Engineer: A phenylalanine on a loop stands out in an otherwise mostly helical site on our target, a Helicobacter coiled-coil domain-containing protein.

The target sequence is: MDELLAQQTQAQEPQTQDTPPPPQDAGQNALQEQGNPFDTSTQEQELGALQAELDQSISAIDSDFATYYAENMPEEVEELFFEDRVAFLLEVEKEKQRYVEEKIAPLKAKSDELTQSIEQNKASGAIWEAQSEFIKKYPQADLDEILRFYNEELSPKQKQSLESEGNLLKMYEKIYSYMQGGGEQESKPQKKLPKQTNSQFGTIGGLEIDLSNSDLPINRR

The starting 67-residue minibinder is: MLSENEIRPLLGLPLSPEQNAITEKAIKEFREKYGEEAKDESKIDQFFKAQAIYRKEYKKEAKKKKQ

Predicted structure:
Amino acid sequence: MDELLAQQTQAQEPQTQDTPPPPQDAGQNALQEQGNPFDTSTQEQELGALQAELDQSISAIDSDFATYYAENMPEEVEELFFEDRVAFLLEVEKEKQRYVEEKIAPLKAKSDELTQSIEQNKASGAIWEAQSEFIKKYPQADLDEILRFYNEELSPKQKQSLESEGNLLKMYEKIYSYMQGGGEQESKPQKKLPKQTNSQFGTIGGLEIDLSNSDLPINRR
Amino acid sequence: MLSENEIRPLLGLPLSPEQNAITEKAIKEFREKYGEEAKDESKIDQFFKAQAIYRKEYKKEAKKKKQ
């Protein structure tokens, strides 16, 4: 019986309820039909050009201000030169600081925004690559079911086994293997797991994971 | 508990405007459902719960578009 045989009863689809679309829409459409959508190479080129523009602006700022202010100095500031030269110099410096901020701050803000976007896209791209590689290896796998199985079916011992994996792809593969082979073993814990050691968890998808406080309430089961 | 900047990259999907809206809903739902209780859970548990919420919200939006 095919999943698309959404008969009167819907659907041999793993939809637990009222959803008519097949569950594989999200996984296959996003992961198999596109290159990595989080590629940052264009953004990195933009950042390089922006930083070069910022560097050029900084290197020219003294001359640009001098030219600007010589042409636009208020008459009252011109009078300070003859009345109080210390006040004149302080006013020129104050206006230079304002000029520099107006010219540089927008470029700096855009550079900071782009840097943050690149960092976020690299993290998302690592997760996307793990999911994409997993689906390439196991085209019939359903990531929604893998997530459900982890959250609802894995025993504390099985989850503890996943803690030793250092990357997300291997975690997906291990969960998938439990789904296919672990159905014959009830994975329910029979006794309280002792607290063993400090967390030694690796990074998932470029994220640092600390499992030192990860404790399942096994003693209540 | 994972911060928004920690959760958003974990969802691993394209950053279209529609995907961003779904991502924001998933982050909010994760924090509303698990904000207090997730303090005691591992970051791996939080990670997989966040992914499950995101995919649920994605399916809801896809269902709306097909109706």
């Amino acid at each position: 019986m095919d999943e698309l045989l959404a008969q009167q009863t819907q659907a041999q689809e793993p939809q637990t309820q009222d959803t008519p679309p097949p569950p594989q829409d999200a996984g296959q459409n996003a992961l198999q039909e596109q290159g990595n959508p989080f590629d940052t190479s264009t953004q990195e080129q933009e950042l390089g050009a922006l930083q070069a523009e910022l560097d050029q602006s900084i290197s020219a700022i003294d001359s640009d201000f001098a030219t600007y202010y010589a042409e636009n100095m208020p008459e009252e500031v011109e009078e300070l030169f003859f009345e109080d030269r210390v006040a004149f110099l302080l006013e020129v410096e104050k206006e230079k600081q304002r000029y520099v901020e107006e010219k540089i701050a927008p470029l700096k803000a855009k550079s900071d925004e782009l840097t943050q976007s690149i960092e976020q896209n690299k993290a998302s791209g690592a997760i996307w690559e793990a999911q994409s590689e997993f689906i390439k290896k196991y085209p019939q796998a359903d990531l929604d079911e893998i997530l459900r199985f982890y959250n609802e079916e894995l025993s504390p011992k099985q989850k503890q086994s996943l803690e030793s994996e250092g990357n997300l792809l291997k975690m997906y593969e291990k969960i998938y293997s439990y789904m296919q082979g672990g159905g014959e073993q009830e994975s329910k814990p029979q006794k309280k797991l002792p607290k063993q050691t400090n967390s030694q968890f690796g990074t998932i998808g470029g994220l640092e994971i600390d499992l030192s406080n990860s404790d399942l309430p096994i003693n209540r089961r | 508990m994972l911060s928004e900047n920690e959760i958003r990259p974990l969802l691993g999907l394209p950053l279209s405007p529609e995907q961003n809206a779904i991502t924001e809903k998933a982050i909010k739902e994760f924090r509303e459902k698990y904000g207090e209780e997730a303090k005691d859970e591992s970051k791996i548990d939080q990670f997989f719960k966040a992914q499950a919420i995101y995919r649920k919200e994605y399916k809801k939006e896809a269902k709306k578009k097909k109706q």

Analyst: Every structure here is predicted, and every statement about binding is inferred from those models rather than measured.

Engineer: What does L15F do in the binder's loop?

Analyst: The start has no reliable pose, so L15 has no assignable partners. Computed binding is about unchanged. The aromatic ring leaves the pose unsettled, and the start remains the working design.

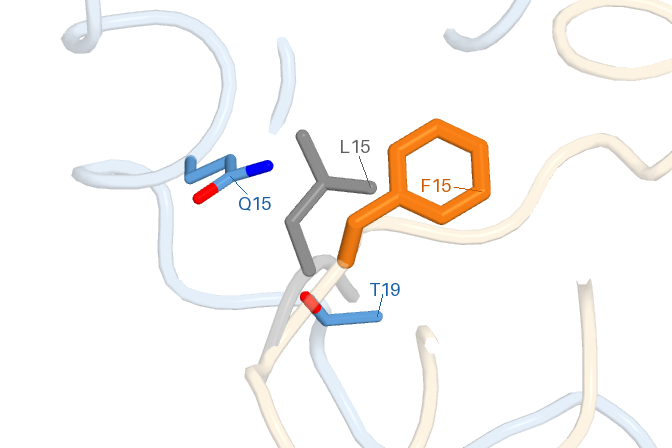
L15F near target Q15 and T19, with the old binder laid onto the new pose, the old side chain gray, the new orange and target residues blue. Only one of the repeated predictions is pictured each time, with dashes for its possible hydrogen bonds; the text counts only contacts that most of the models share.

Engineer: And L13I in the loop with D45E in helix 3?

Analyst: Neither old residue has defined contacts. Predicted affinity is far higher, and this becomes the working design. I13 grazes target F38, while E45 just reaches target Y150 and K159. A longer acid may approach the lysine more easily, but neither replacement is isolated.

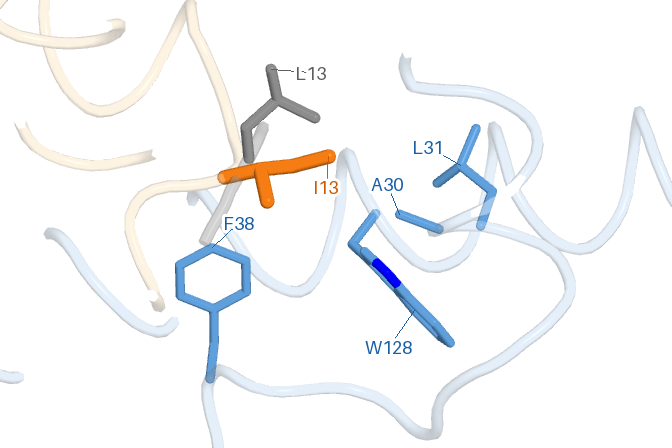
L13I with target L31, F38 and W128.

Engineer: What about P9A with Q51E?

Analyst: P9, in helix 1, rests against target Q120. Q51, in helix 3, hydrogen-bonds to target Q131 and lies against L147. Computed binding goes down sharply. No dependable pose remains, and either replacement could be responsible.

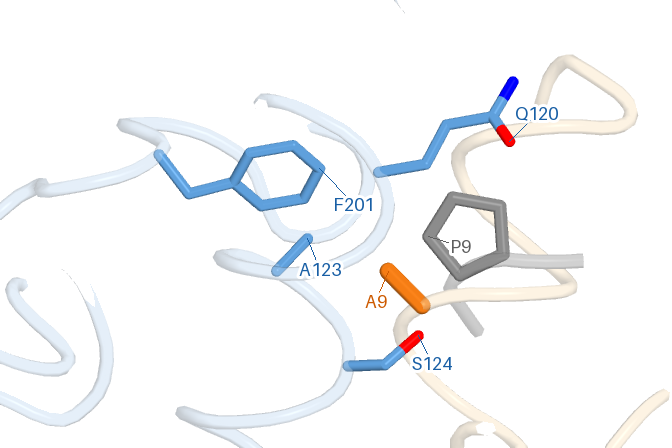
P9A laid onto the earlier pose, near target Q120 and S124.

Engineer: Suppose Q51E comes with E6K instead?

Analyst: E6, in helix 1, has no steady partner, while Q51 meets target Q131 and L147. This variant underperforms badly in silico. It has no settled placement, possibly because a charge beside that leucine is costly.

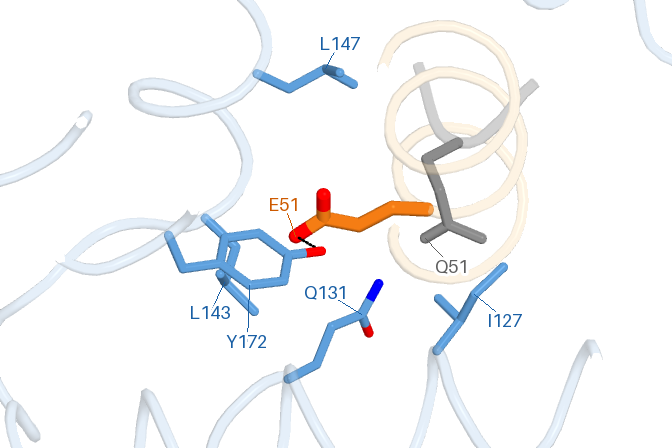
Q51E with target Q131, L143 and L147.

Engineer: How about S42N with Q51I?

Analyst: Loop residue S42 hydrogen-bonds to target E163, as Q51 does to target Q131. Predicted affinity is much lower, and the pose is unresolved. Isoleucine cannot make glutamine's hydrogen bond, though disturbing the serine may matter too.

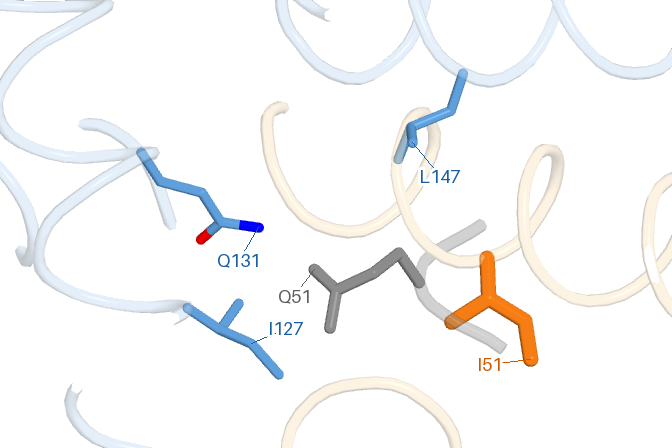
Q51I laid onto the earlier pose, near target I127, Q131 and L147.

Engineer: And P9A, R31Y and Q51E together?

Analyst: R31, in helix 2, has no lasting contact. P9 meets target Q120, and Q51 target Q131 and L147. The combination is computed to be strongly unfavorable. It loses its pose, as it does without R31Y, so the tyrosine offers no evident rescue.

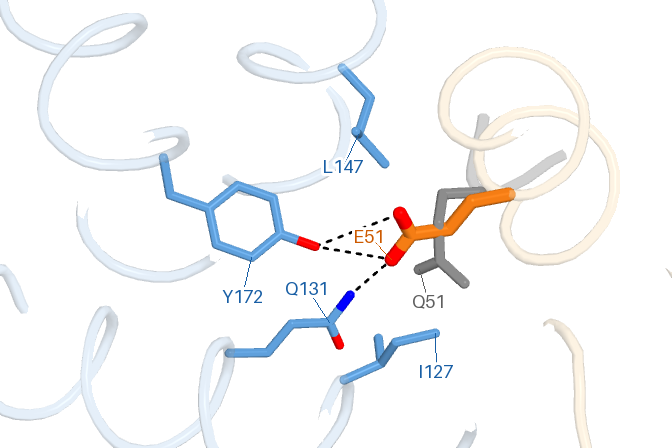
Q51E with target Q131, L147 and Y172.

Engineer: What happens with A52M and R55A in helix 3?

Analyst: A52 brushes target L147 and N151. R55 forms a salt bridge with target D144, lies against L143 and L147, and hydrogen-bonds to the target's A26 backbone. Computed binding goes down steeply, leaving no reliable pose. Losing arginine's charge and reach is a plausible cause, but methionine could also crowd the interface.

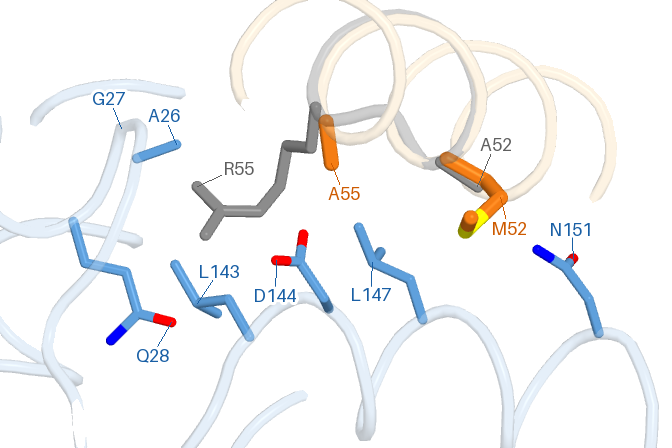
R55A and A52M laid onto the earlier pose, near target A26, D144, L147 and N151.

Engineer: What of L10V, E45S and A52I?

Analyst: All three old contacts are light: L10, in helix 1, with target I127, E45 with target Y150 and K159, and A52 with target L147 and N151. The variant underperforms in silico. In a shifted pose, V10 grazes target S124, S45 hydrogen-bonds to target N151, and I52 meets target L147 and R148. Despite gains elsewhere, binder F48 loses target N151 and I175, which may be the greater cost.

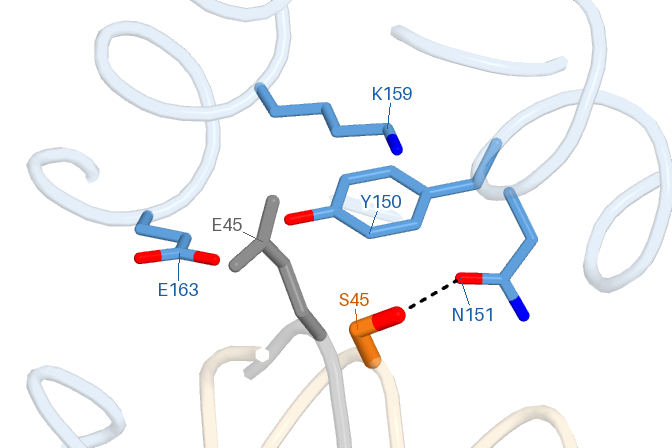
E45S with target Y150, N151 and K159.

Engineer: What does Q51E do alone?

Analyst: Q51 starts against target Q131 and L147. Predicted affinity is lower, and the pose becomes uncertain. Glutamate has a similar shape but is charged and cannot donate a hydrogen bond, so this spot probably prefers a neutral amide.

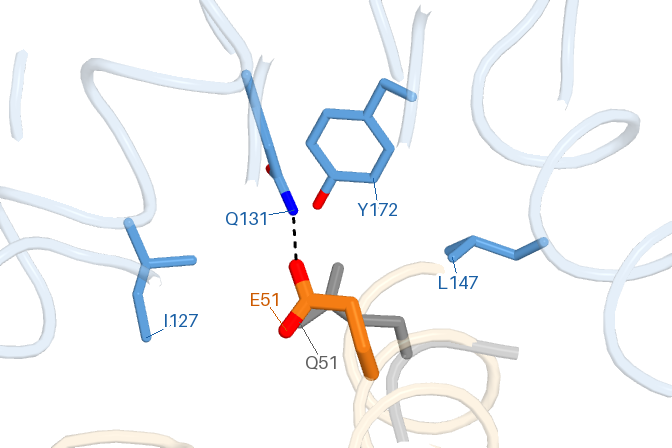
Q51E with target I127, Q131 and L147.

Engineer: And E6K with D40N, in helix 2?

Analyst: Neither acid touches the target consistently. Computed binding goes up, and both replacements join the working design. The new residues also lack steady partners, and binder P9 leaves target Q120 as the pose shifts. Contacts don't explain the gain, though shedding negative charge may suit this acidic target.

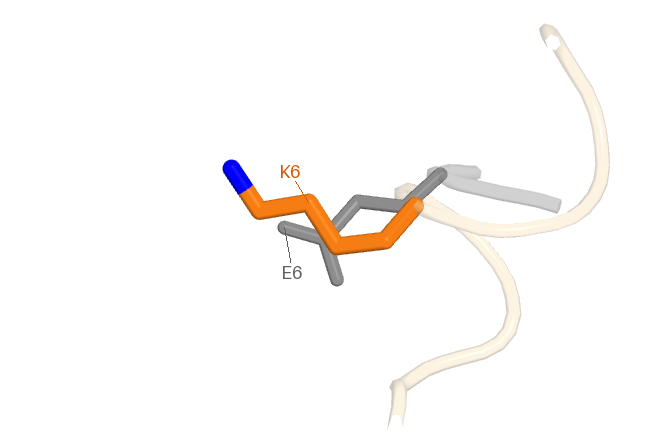
E6K, with no target residue close enough to draw.

Engineer: How does Y58V fare in helix 3?

Analyst: Y58 has no stable partner. The variant outperforms the working design in silico and replaces it. V58 lightly touches target D25 and A26 in a shifted pose, so a smaller side chain may let that stretch approach.

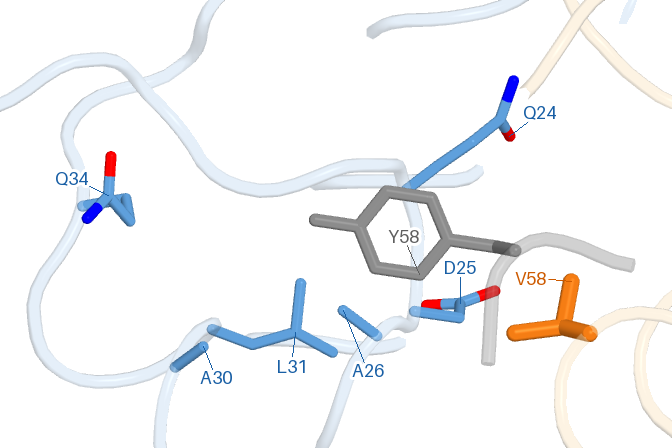
Y58V with target D25, A26 and L31.

Engineer: What about Q51E on this background?

Analyst: Q51 still bonds to target Q131 and rests on L147. The replacement is computed to be unfavorable. E51 keeps both contacts in a different pose, so the cost may come from partly burying a charge.

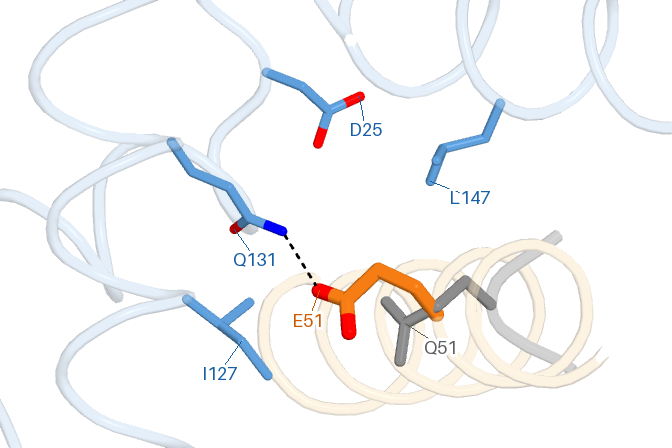
Q51E with target D25, Q131 and L147.

Engineer: And P9A alone?

Analyst: P9 now sits against target G206. Predicted affinity is far lower. A9 finds no steady partner and the binder sits differently, suggesting that the proline ring supports this particular arrangement.

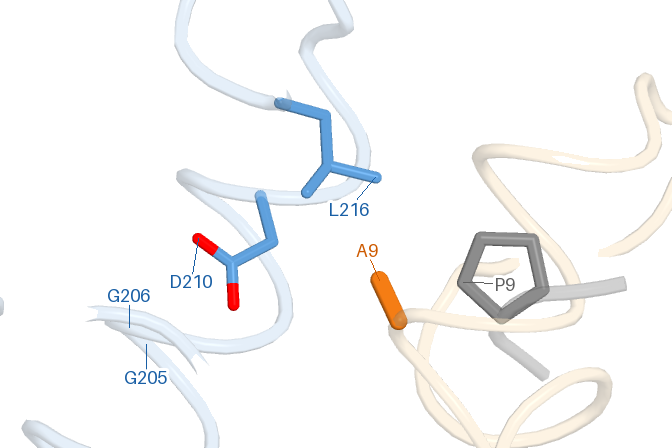
P9A with target G205, G206 and D210.

Engineer: What do F47L and K59L do in helix 3?

Analyst: F47 nestles against target I127 and L168, and K59 forms a salt bridge with target D144. The pair underperforms severely in silico, with no dependable pose. Reduced hydrophobic packing, the lost charge pair, or both could explain it.

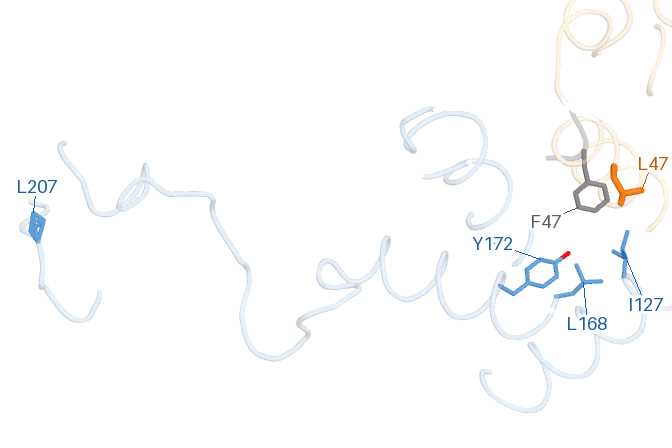
F47L with target I127, L168, Y172 and L207.

Engineer: How does P9A with Q51E fare now?

Analyst: P9 touches target G206, and Q51 target Q131 and L147. Computed binding goes down a long way. E51 retains those partners, but A9 has none. As the pose shifts, binder I13 loses packing against target N121 and S124, and binder L15 against target F38, so a loosened loop may contribute.

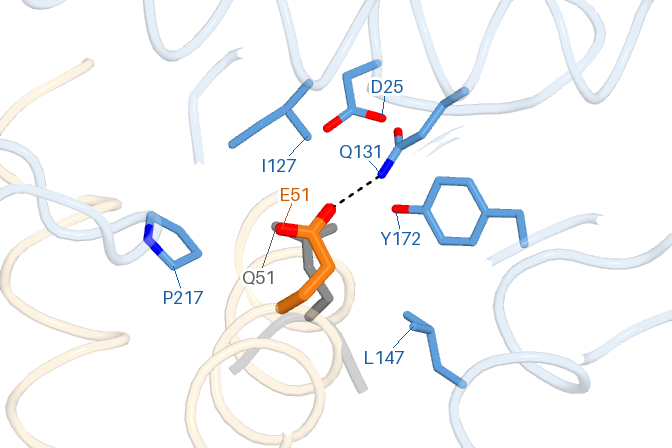
Q51E with target Q131, L147 and P217.

Engineer: And I7L, P9A and I13M?

Analyst: I7, in helix 1, has no steady contact, and P9 meets target G206. I13 lies against target F38, Q120, N121 and S124, with a backbone hydrogen bond to S124. Predicted affinity is higher, and all three enter the working design.

The pose shifts, with L7 still unengaged. A9 rests on target Q120 and makes a backbone hydrogen bond to S124, while M13 keeps its own bond and its packing against target F38, Q120 and N121. Binder N5 gains a backbone hydrogen bond to target Q120, and binder L10 settles against target I127. Flexible methionine may let helix 1 reseat in a way that suits alanine, but no single replacement can take the credit.

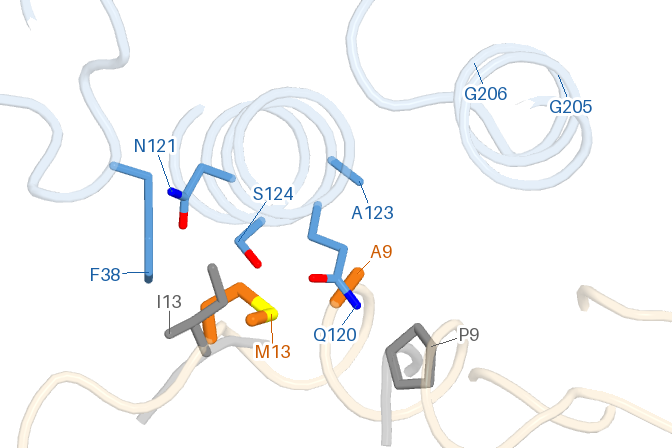
I13M and P9A with target F38, Q120, N121 and S124.

Engineer: What about M13A with F48L?

Analyst: M13 covers target F38, Q120 and N121. F48, in helix 3, sits among target L147, Y150, L168, M171, Y172 and I175. The pair is computed to be highly unfavorable. Both keep their backbone hydrogen bonds, but A13's packing shrinks to target Q120, and L48's to target L147 and Y150. The shifted pose adds contacts, including a salt bridge from binder E45 to target K159, while binder N5 loses its bond. The smaller side chains probably leave both patches underfilled.

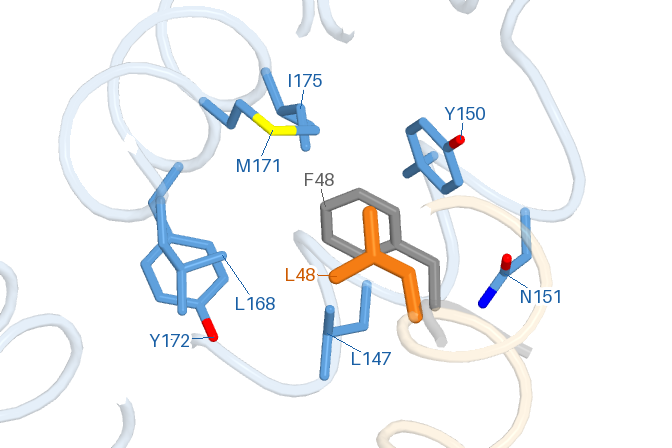
F48L with target L147, Y150, L168, M171, Y172 and I175.

Engineer: Which design comes out best, and what does this target want?

Analyst: The best carries E6K, I7L, P9A, L13M, D40N, D45E and Y58V, with predicted affinity far higher than the start's.

Its sequence is: MLSENKLRALLGMPLSPEQNAITEKAIKEFREKYGEEAKNESKIEQFFKAQAIYRKEVKKEAKKKKQ

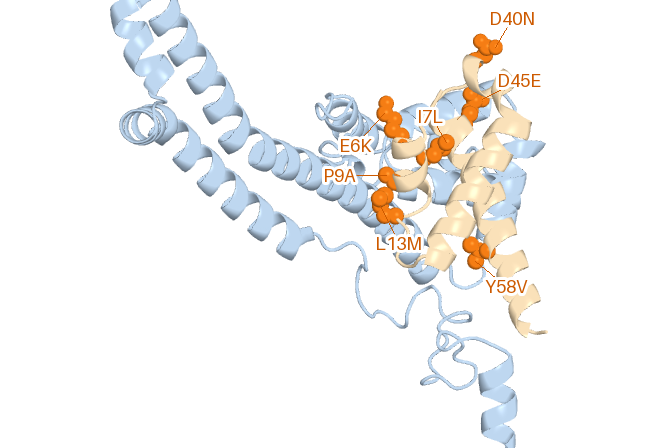
The final complex, with the target pale blue, the binder pale orange and side chains that differ from the start as orange spheres.

The predictions favor aromatic rings on binder helix 3, with F48 in the target's hydrophobic pocket around M171 and Y172, and F47 against target I127 and L168. They also favor positive R55 and K59 beside target D144, and a small hydrogen-bond donor, S42, facing target E163, although all these preferences rest on combined replacements. Neutral Q51 beside target L147 has more direct support.

On helix 1 and its loop, the models favor a long hydrophobic M13 joining L15 against target F38, with backbone hydrogen bonds to target Q120 and S124. They argue against glutamate at binder position 51 and against trimming the aromatic or basic anchors. Alanine at binder position 9 depends on context: it is computed to be strongly unfavorable alone, yet favorable together with I7L and I13M.